The target is a histidine kinase from Eubacteriales, possibly just one domain of it.

Target sequence: MREDKSMLETLEQWGCETEKTMERFLDDKEFYQECYDLFIGGEGLEHLKCELDEGRITDAFVNAHGMKGTASNLGLVPIANILSKIVEPLRAGKTDGVMEQYDQLCEIWKKYATLCKNN

Starting nanobody, numbered sequentially along the chain: QVQLVETGGGLVQAGGSLRLSCAASGNISSIYIMGWFRQAPGKQRELVAAIALLGATMYADSVKGRFTISRDNTKGSVYLQMNSLKPEDTAVYYCAALGFGGTFENWPYWGRGTQVTVSS

Predicted starting complex, target first:
Amino acid sequence: MREDKSMLETLEQWGCETEKTMERFLDDKEFYQECYDLFIGGEGLEHLKCELDEGRITDAFVNAHGMKGTASNLGLVPIANILSKIVEPLRAGKTDGVMEQYDQLCEIWKKYATLCKNN
Amino acid sequence: QVQLVETGGGLVQAGGSLRLSCAASGNISSIYIMGWFRQAPGKQRELVAAIALLGATMYADSVKGRFTISRDNTKGSVYLQMNSLKPEDTAVYYCAALGFGGTFENWPYWGRGTQVTVSS
């Protein structure tokens, strides 16, 4: 069984907001872990890449904006910050610099995946 | 769009039990938390219980040990079993869902609510 203090300490070291986040989750670490796993272990990145590759800017914006909201719910500030740099160009119908930010998102995502249950 | 419909409210004596049901329909694939909120007269709406997609549950301290949230994975229905009811549990109970793109401060999907009244 993984120690919950280790996860939250790690997230805090990475610049995440943990105190207010756990209050939103009624201090239930197991519930938080499941929501974390669903987000980080989900297919959001793959879908976003497909949307960007196919030039579906509006779809990519909706997806990236939703991912940012979920990251904020989970207190994952560094992920939300990178997503902001993707969301704002897409809101304006532009893609300049978006793939560079997407590549950064993929790299940070690998790090966050190490905290998923059954990693 | 997601539509949520609550059933099961009513009048019950203190110490009694009720079971609330919430049926979800529409584009439910984006939902990762479903929950029950309640709002008593003159009070702010509060989260009572929530269940995540894979089954983890959480409860407000005021209802722990008395209320149980559950889900029927085959129907997509969510239930709140309320035991040992107290007059303080009197409120309108709302089913709500949090999905991709929503926030904890502003859950995007709500039912119309069902009244629960607990008499002494």
């Amino acid at each position: 069984m993984r120690e919950d203090k280790s996860m939250l300490e790690t997230l805090e070291q990475w610049g995440c907001e943990t105190e207010k986040t756990m209050e939103r989750f009624l201090d239930d670490k197991e519930f938080y872990q499941e929501c974390y796993d669903l987000f980080i272990g989900g297919e959001g990145l793959e879908h976003l890449k497909c949307e960007l590759d196919e030039g579906r800017i509006t779809d990519a914006f909706v997806n990236a904006h939703g991912m940012k909201g979920t990251a904020s719910n989970l207190g994952l500030v560094p992920i939300a910050n990178i997503l902001s740099k993707i969301v704002e160009p897409l809101r304006a119908g532009k893609t300049d610099g978006v793939m560079e930010q997407y590549d950064q998102l993929c790299e940070i995502w690998k790090k966050y995946a190490t905290l998923c249950k059954n990693n | 769009q997601v539509q949520l419909v609550e059933t099961g409210g009513g009048l019950v004596q203190a110490g009694g039990s009720l079971r609330l049901s919430c049926a979800a329909s529409g584009n439910i694939s984006s939902i990762y938390i479903m929950g029950w909120f309640r709002q008593a007269p003159g009070k702010q709406r509060e989260l009572v219980a929530a269940i995540a997609l894979l089954g983890a549950t959480m409860y407000a301290d005021s209802v722990k040990g008395r209320f149980t949230i559950s889900r029927d994975n085959t129907k997509g229905s969510v239930y709140l079993q309320m035991n040992s009811l107290k007059p303080e549990d009197t409120a309108v109970y709302y089913c709500a869902a949090l999905g991709f793109g929503g926030t904890f401060e502003n859950w995007p999907y709500w039912g119309r609510g069902t009244q629960v009244t607990v008499s002494s």

Every structure and binding effect described here comes from computational prediction, not measurement.

## Design 1: Ala50, Tyr59 and Phe100

Q: What happens when the binder has lysine in place of Ala50, phenylalanine in place of Tyr59 and glutamine in place of Phe100?

A: Predicted affinity decreases sharply, and the starting design remains the baseline. No reliable complex emerges. Ala50, in CDR2, originally rests against the target's Phe31, while the other two residues only graze the target. A long, charged lysine may fit poorly beside that ring, though the swaps cannot be separated.

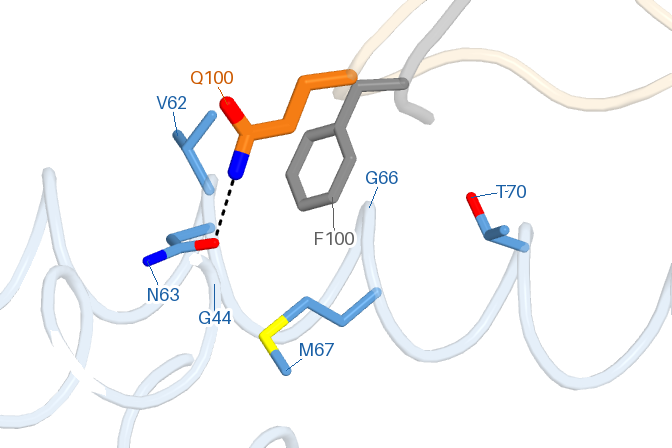
Glutamine in place of Phe100 near the target's Gly66 and Thr70, with the old side chain gray, the new one orange and target residues blue. In every panel, a dashed line is a polar contact in that particular model; the discussion ignores those that don't recur across predictions.

## Design 2: Phe104

Q: How does threonine in place of Phe104, in CDR3, fare?

A: It is predicted to be highly deleterious, so it is dropped. Phe104 lies against the target's Arg24, Phe25 and Asn73, and its backbone hydrogen-bonds to Asn73. With threonine, the model finds no convincing placement for the binder. A small polar side chain probably cannot cover the surface that the ring does.

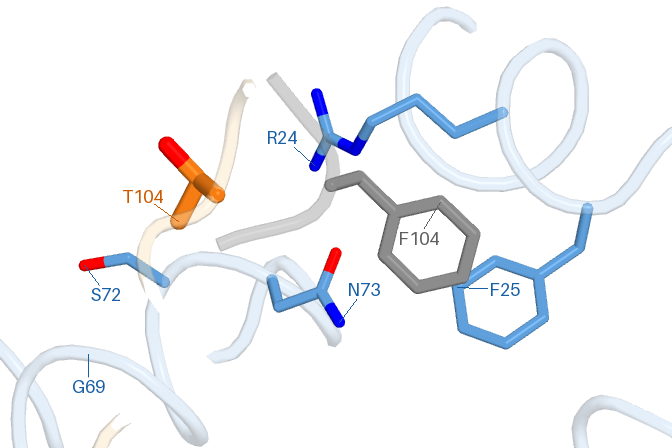
Threonine in place of Phe104, with the target's Arg24, Phe25 and Asn73.

## Design 3: Leu53, Ala56 and Tyr59

Q: What about tyrosine in place of Leu53, isoleucine in place of Ala56 and methionine in place of Tyr59?

A: This is expected to be a much weaker binder, and the baseline stands. Leu53 and Ala56 both make backbone hydrogen bonds to the target's Glu34, with Leu53 also touching its Leu38 and Ala56 its Phe31. Extra bulk could disturb this close approach, but the new complex is too uncertain to show how.

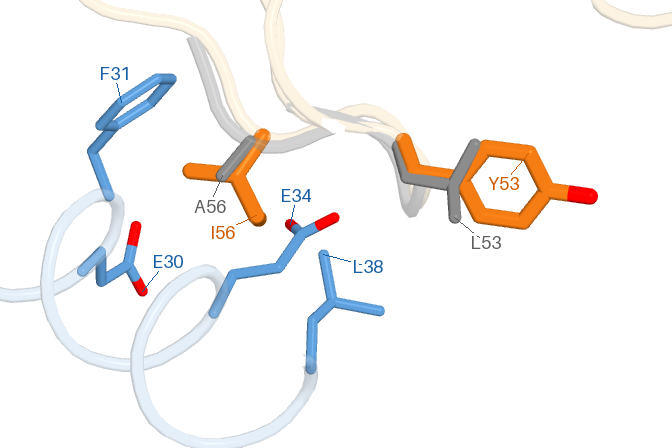
Isoleucine in place of Ala56 and tyrosine in place of Leu53, with the target's Phe31, Glu34 and Leu38.

## Design 4: Tyr32

Q: What does phenylalanine in place of Tyr32, in CDR1, do?

A: It is expected to hurt and is not kept. Tyrosine contacts the target's Cys35 and hydrogen-bonds to its Asn73. Phenylalanine keeps Cys35 and reaches Leu38, but lacks the hydroxyl and loses the bond. In this setting, the added packing apparently does not compensate.

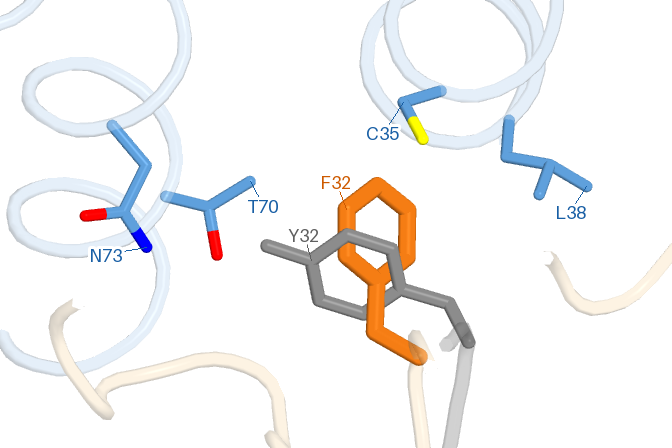
Phenylalanine in place of Tyr32, with the target's Cys35, Leu38 and Asn73.

## Design 5: Ser30, Tyr32 and Ala56

Q: What if phenylalanine in place of Tyr32 comes with asparagine in place of Ser30 and serine in place of Ala56?

A: The combination is predicted to be neutral, leaving the baseline unchanged. Phe32 now only brushes the target's Thr70, and position 30 makes no lasting contact either way. Ser56 keeps alanine's contacts and adds a hydrogen bond to the target's Glu34, while the binder's Glu105 gains a salt bridge to the target's Arg24. These gains may offset the loss at position 32.

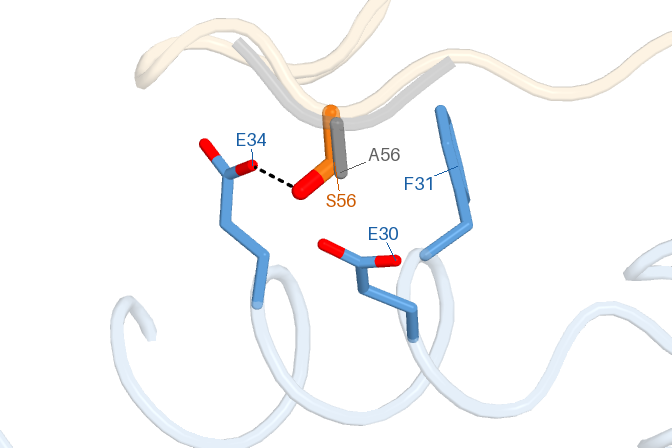
Serine in place of Ala56, with the target's Glu30, Phe31 and Glu34.

## Design 6: Tyr32 again

Q: And glutamine in place of Tyr32?

A: This swap is predicted to be harmless but no improvement, so tyrosine stays. Glutamine gives up the target's Cys35 and Asn73 and just grazes Thr70. The salt bridge from the binder's Glu105 appears again, suggesting that tyrosine's contacts are dispensable when others form.

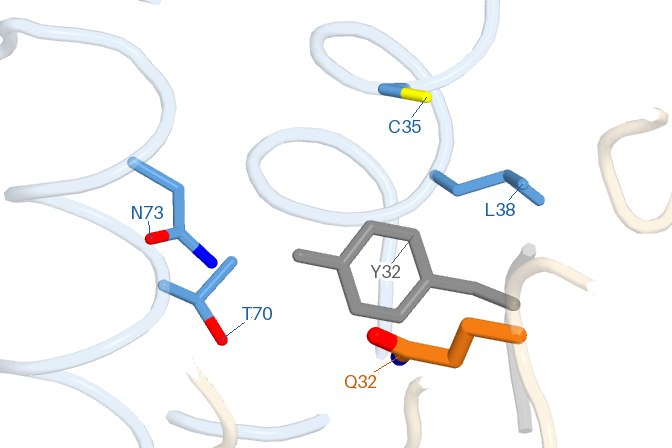
Glutamine in place of Tyr32, with the target's Cys35, Thr70 and Asn73.

## Design 7: Ala56

Q: What does isoleucine in place of Ala56 do alone?

A: It is expected to hurt badly and is discarded. Alanine sits against the target's Phe31 and Glu34, whereas isoleucine yields no dependable binding mode. Since serine fits here, the likely problem is branched bulk. This swap alone could account for design 3's result.

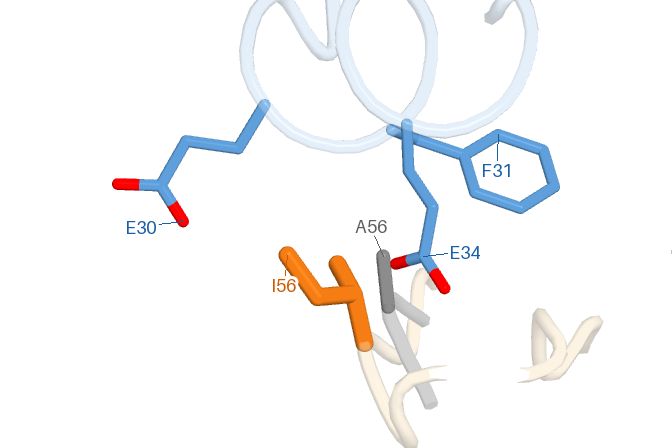
Isoleucine in place of Ala56, with the target's Glu30, Phe31 and Glu34.

## Design 8: Ala50 and Gly102

Q: How do proline in place of Ala50 and serine in place of Gly102 work together?

A: Predicted affinity decreases steeply, and neither is kept. Ala50's contact with the target's Phe31 and Gly102's backbone bond to its Asn73 give way to an unresolved complex. Proline could distort the strand, or serine could restrict a loop shape that glycine allows.

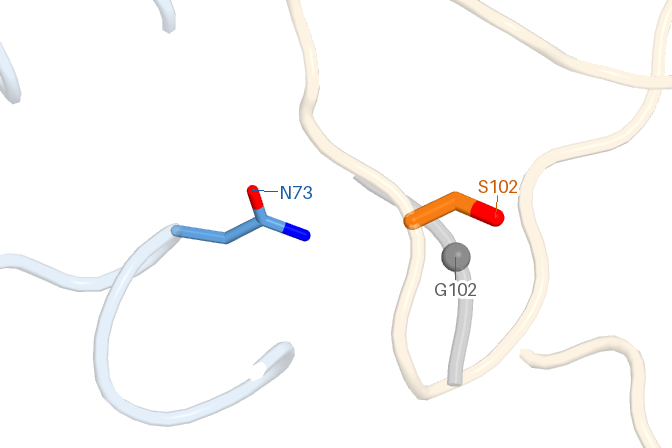
Serine in place of Gly102, beside the target's Asn73.

## Design 9: Leu53, Leu54 and Phe104

Q: What follows from threonine in place of Leu53, valine in place of Leu54 and tyrosine in place of Phe104?

A: The set is predicted to be very harmful, so the baseline holds. Both leucines lean on the target's Leu38 and bond to its Glu34 through their backbones. Shorter side chains may not reach Leu38, and tyrosine's hydroxyl may not suit the patch around the target's Phe25. Without a trustworthy structure, the cause stays open.

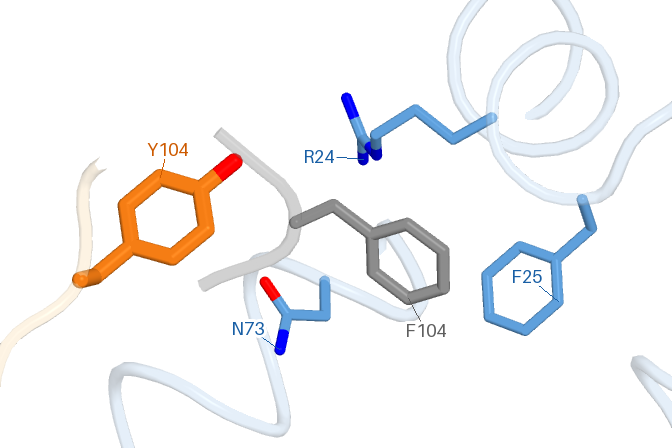
Tyrosine in place of Phe104, overlaid on the baseline's pose, with the target's Arg24, Phe25 and Asn73.

## Design 10: Thr103

Q: What is the effect of isoleucine in place of Thr103, in CDR3?

A: Predicted affinity increases, and this becomes the baseline. Threonine only brushes the target's Asn73, and isoleucine lightly touches Gly69 as well. More changes nearby: the binder's Gly101 gains a backbone hydrogen bond to the target's Thr70, and Glu105 pairs with the target's Arg24, although Tyr32 loses its bond to Asn73. Isoleucine may act mainly by reseating the loop.

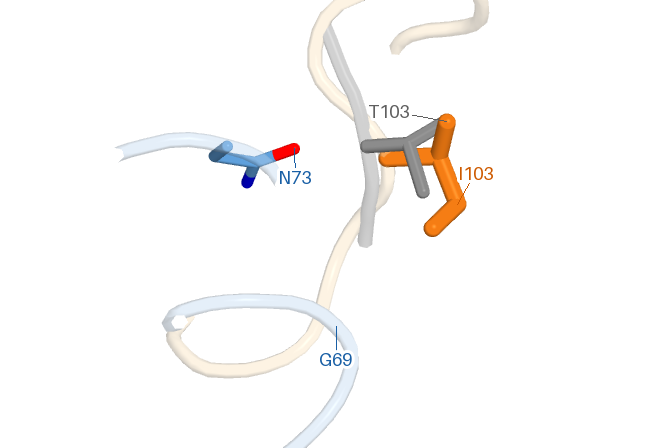
Isoleucine in place of Thr103, with the target's Gly69 and Asn73.

## Design 11: Leu54, Ala56 and Gly99

Q: What about arginine in place of Leu54, serine in place of Ala56 and glutamate in place of Gly99?

A: The trio is predicted to be beneficial, and all three join the baseline. Arg54 keeps leucine's contacts with the target's Glu34 and Leu38. Its charge may suit this acidic helix, though no salt bridge appears. Ser56 again adds a hydrogen bond to Glu34, and position 99 has no stable contact before or after. No single swap can claim the gain.

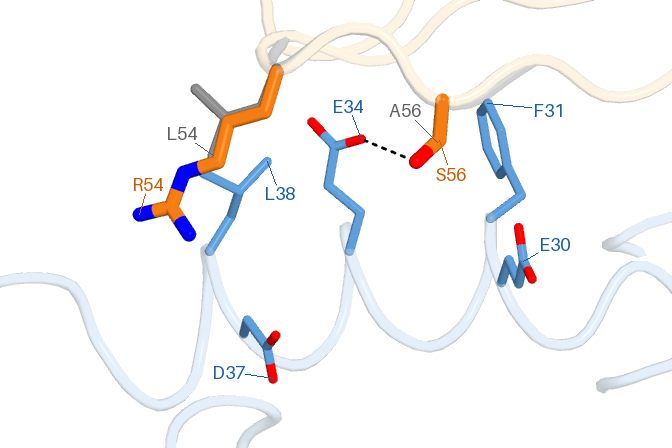
Serine in place of Ala56 and arginine in place of Leu54, with the target's Phe31, Glu34, Asp37 and Leu38.

## Design 12: Ile28 and Ser30

Q: What comes of threonine in place of Ile28 and asparagine in place of Ser30?

A: The pair is expected to help and is carried into the baseline. Neither CDR1 position holds a contact with the target before or after, so the contacts do not explain the result.

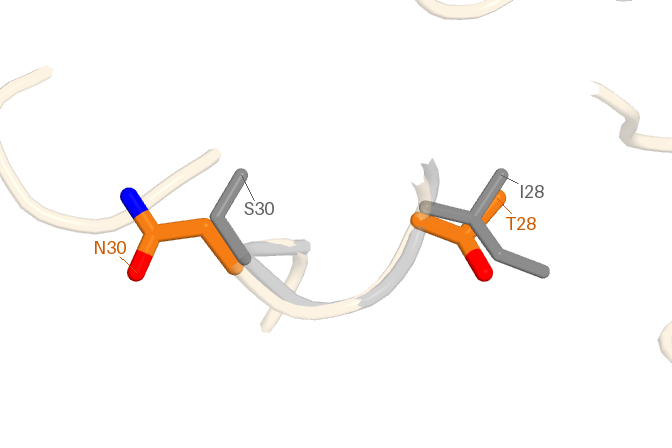
Threonine in place of Ile28 and asparagine in place of Ser30, with no target residue close enough to draw.

## Design 13: Arg54, Ser56 and Phe100

Q: How does the binder do with leucine in place of Arg54, valine in place of Ser56 and proline in place of Phe100?

A: It is expected to be a far weaker binder, and the swaps are dropped. Leu54 keeps arginine's contacts. Val56 reaches the target's Glu30 but loses serine's extra bond to Glu34, and the binder's Leu53 loses its backbone bond there too. Phe100, which by now rests on the target's Leu38, gives way to a proline that only skims Gly66 and Thr70. Crowding at 56 and lost packing at 100 could both contribute.

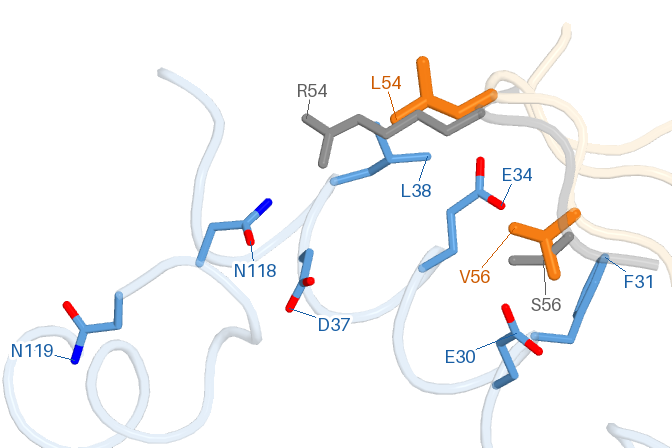
Valine in place of Ser56 and leucine in place of Arg54, with the target's Glu30, Phe31, Glu34 and Leu38.

## Design 14: Phe100

Q: What does tyrosine in place of Phe100 change?

A: Predicted affinity decreases, so phenylalanine stays. The ring trades the target's Leu38 for its Phe39 and Thr70. The hydroxyl gains no hydrogen bond and may push the ring away from a better hydrophobic contact.

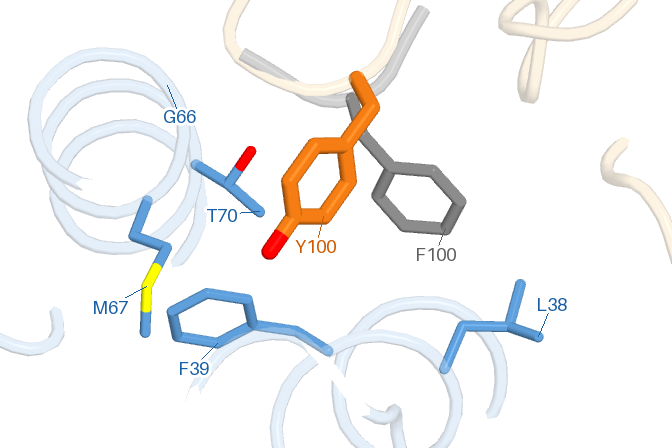
Tyrosine in place of Phe100, with the target's Leu38, Phe39 and Thr70.

## Design 15: Ala50 and Arg54

Q: How about isoleucine in place of Ala50 and histidine in place of Arg54?

A: This is predicted to be strongly deleterious, and the baseline is retained. The old residues touch the target's Phe31, Glu34 and Leu38, but the variant cannot be placed with confidence. Position 50 may have little spare room, although it is never changed alone.

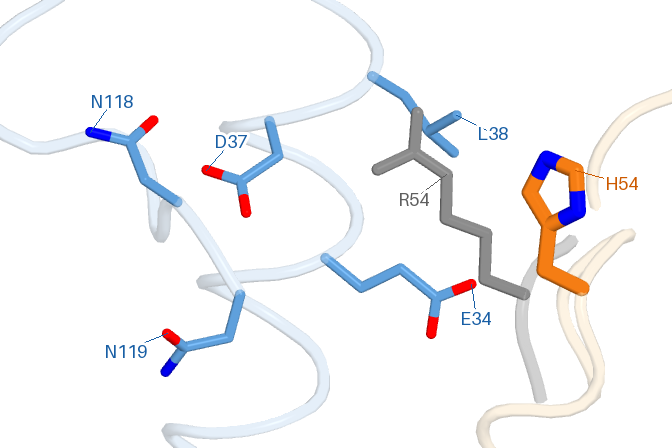
Histidine in place of Arg54, with the target's Glu34, Asp37 and Leu38.

## Design 16: Ala52, Arg54 and Gly101

Q: What happens with tyrosine in place of Ala52, phenylalanine in place of Arg54 and histidine in place of Gly101?

A: These swaps are expected to hurt severely and are not adopted. No credible complex forms in the model. Ala52 nestles against the target's Phe31 and Glu34, and Gly101's backbone bonds to its Thr70, so rings could crowd either site. The part played by Phe54 is unknown.

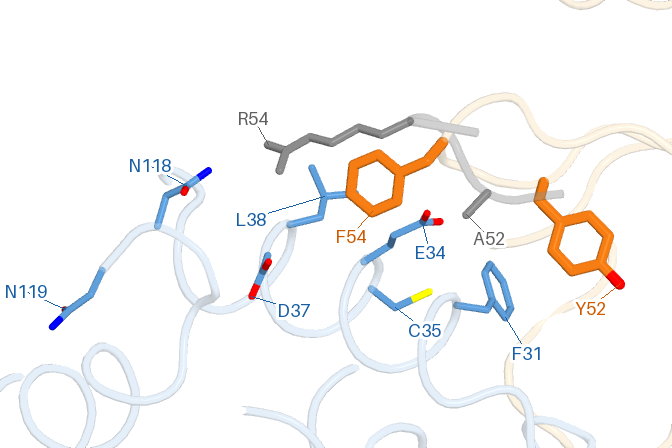
Phenylalanine in place of Arg54 and tyrosine in place of Ala52, with the target's Phe31, Glu34 and Leu38.

## What this target wants

The best overall is design 12, which carries Thr28, Asn30, Arg54, Ser56, Glu99 and Ile103. It has a confidently modelled interface and is expected to be a much stronger binder than the start.

Final sequence: QVQLVETGGGLVQAGGSLRLSCAASGNTSNIYIMGWFRQAPGKQRELVAAIALRGSTMYADSVKGRFTISRDNTKGSVYLQMNSLKPEDTAVYYCAALEFGGIFENWPYWGRGTQVTVSS

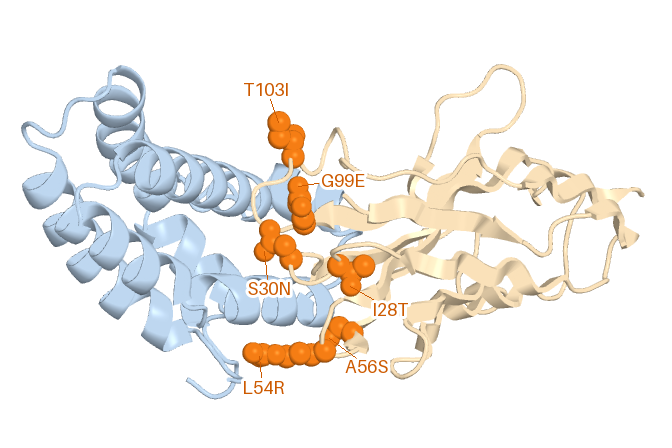
The final complex, with the target pale blue, the binder pale orange and side chains that differ from the start as orange spheres.

The predictions favor a CDR2 that lies close to the target's Phe31 and Glu34. That means small residues at binder positions 50, 52 and 56, with serine at 56 offering an extra hydrogen bond. Leu53 and Arg54 cover the target's Leu38 and bond to Glu34 through their backbones. The binder's Tyr32, Ile33, Leu47 and Met58 supply the surrounding packing.

In CDR3, they favor phenylalanine at 100 against the target's Leu38 and at 104 against its Arg24, Phe25 and Asn73. Glycines at 101 and 102 provide backbone bonds, isoleucine suits 103, and Glu105 pairs with the target's Arg24.

The clearest swaps to avoid are isoleucine at 56, threonine at 104, tyrosine at 100 and, on its own, phenylalanine at 32. Replacing the binder's Ala50, Ala52, Gly101 or Gly102 also looks risky, though that evidence comes only from combined swaps.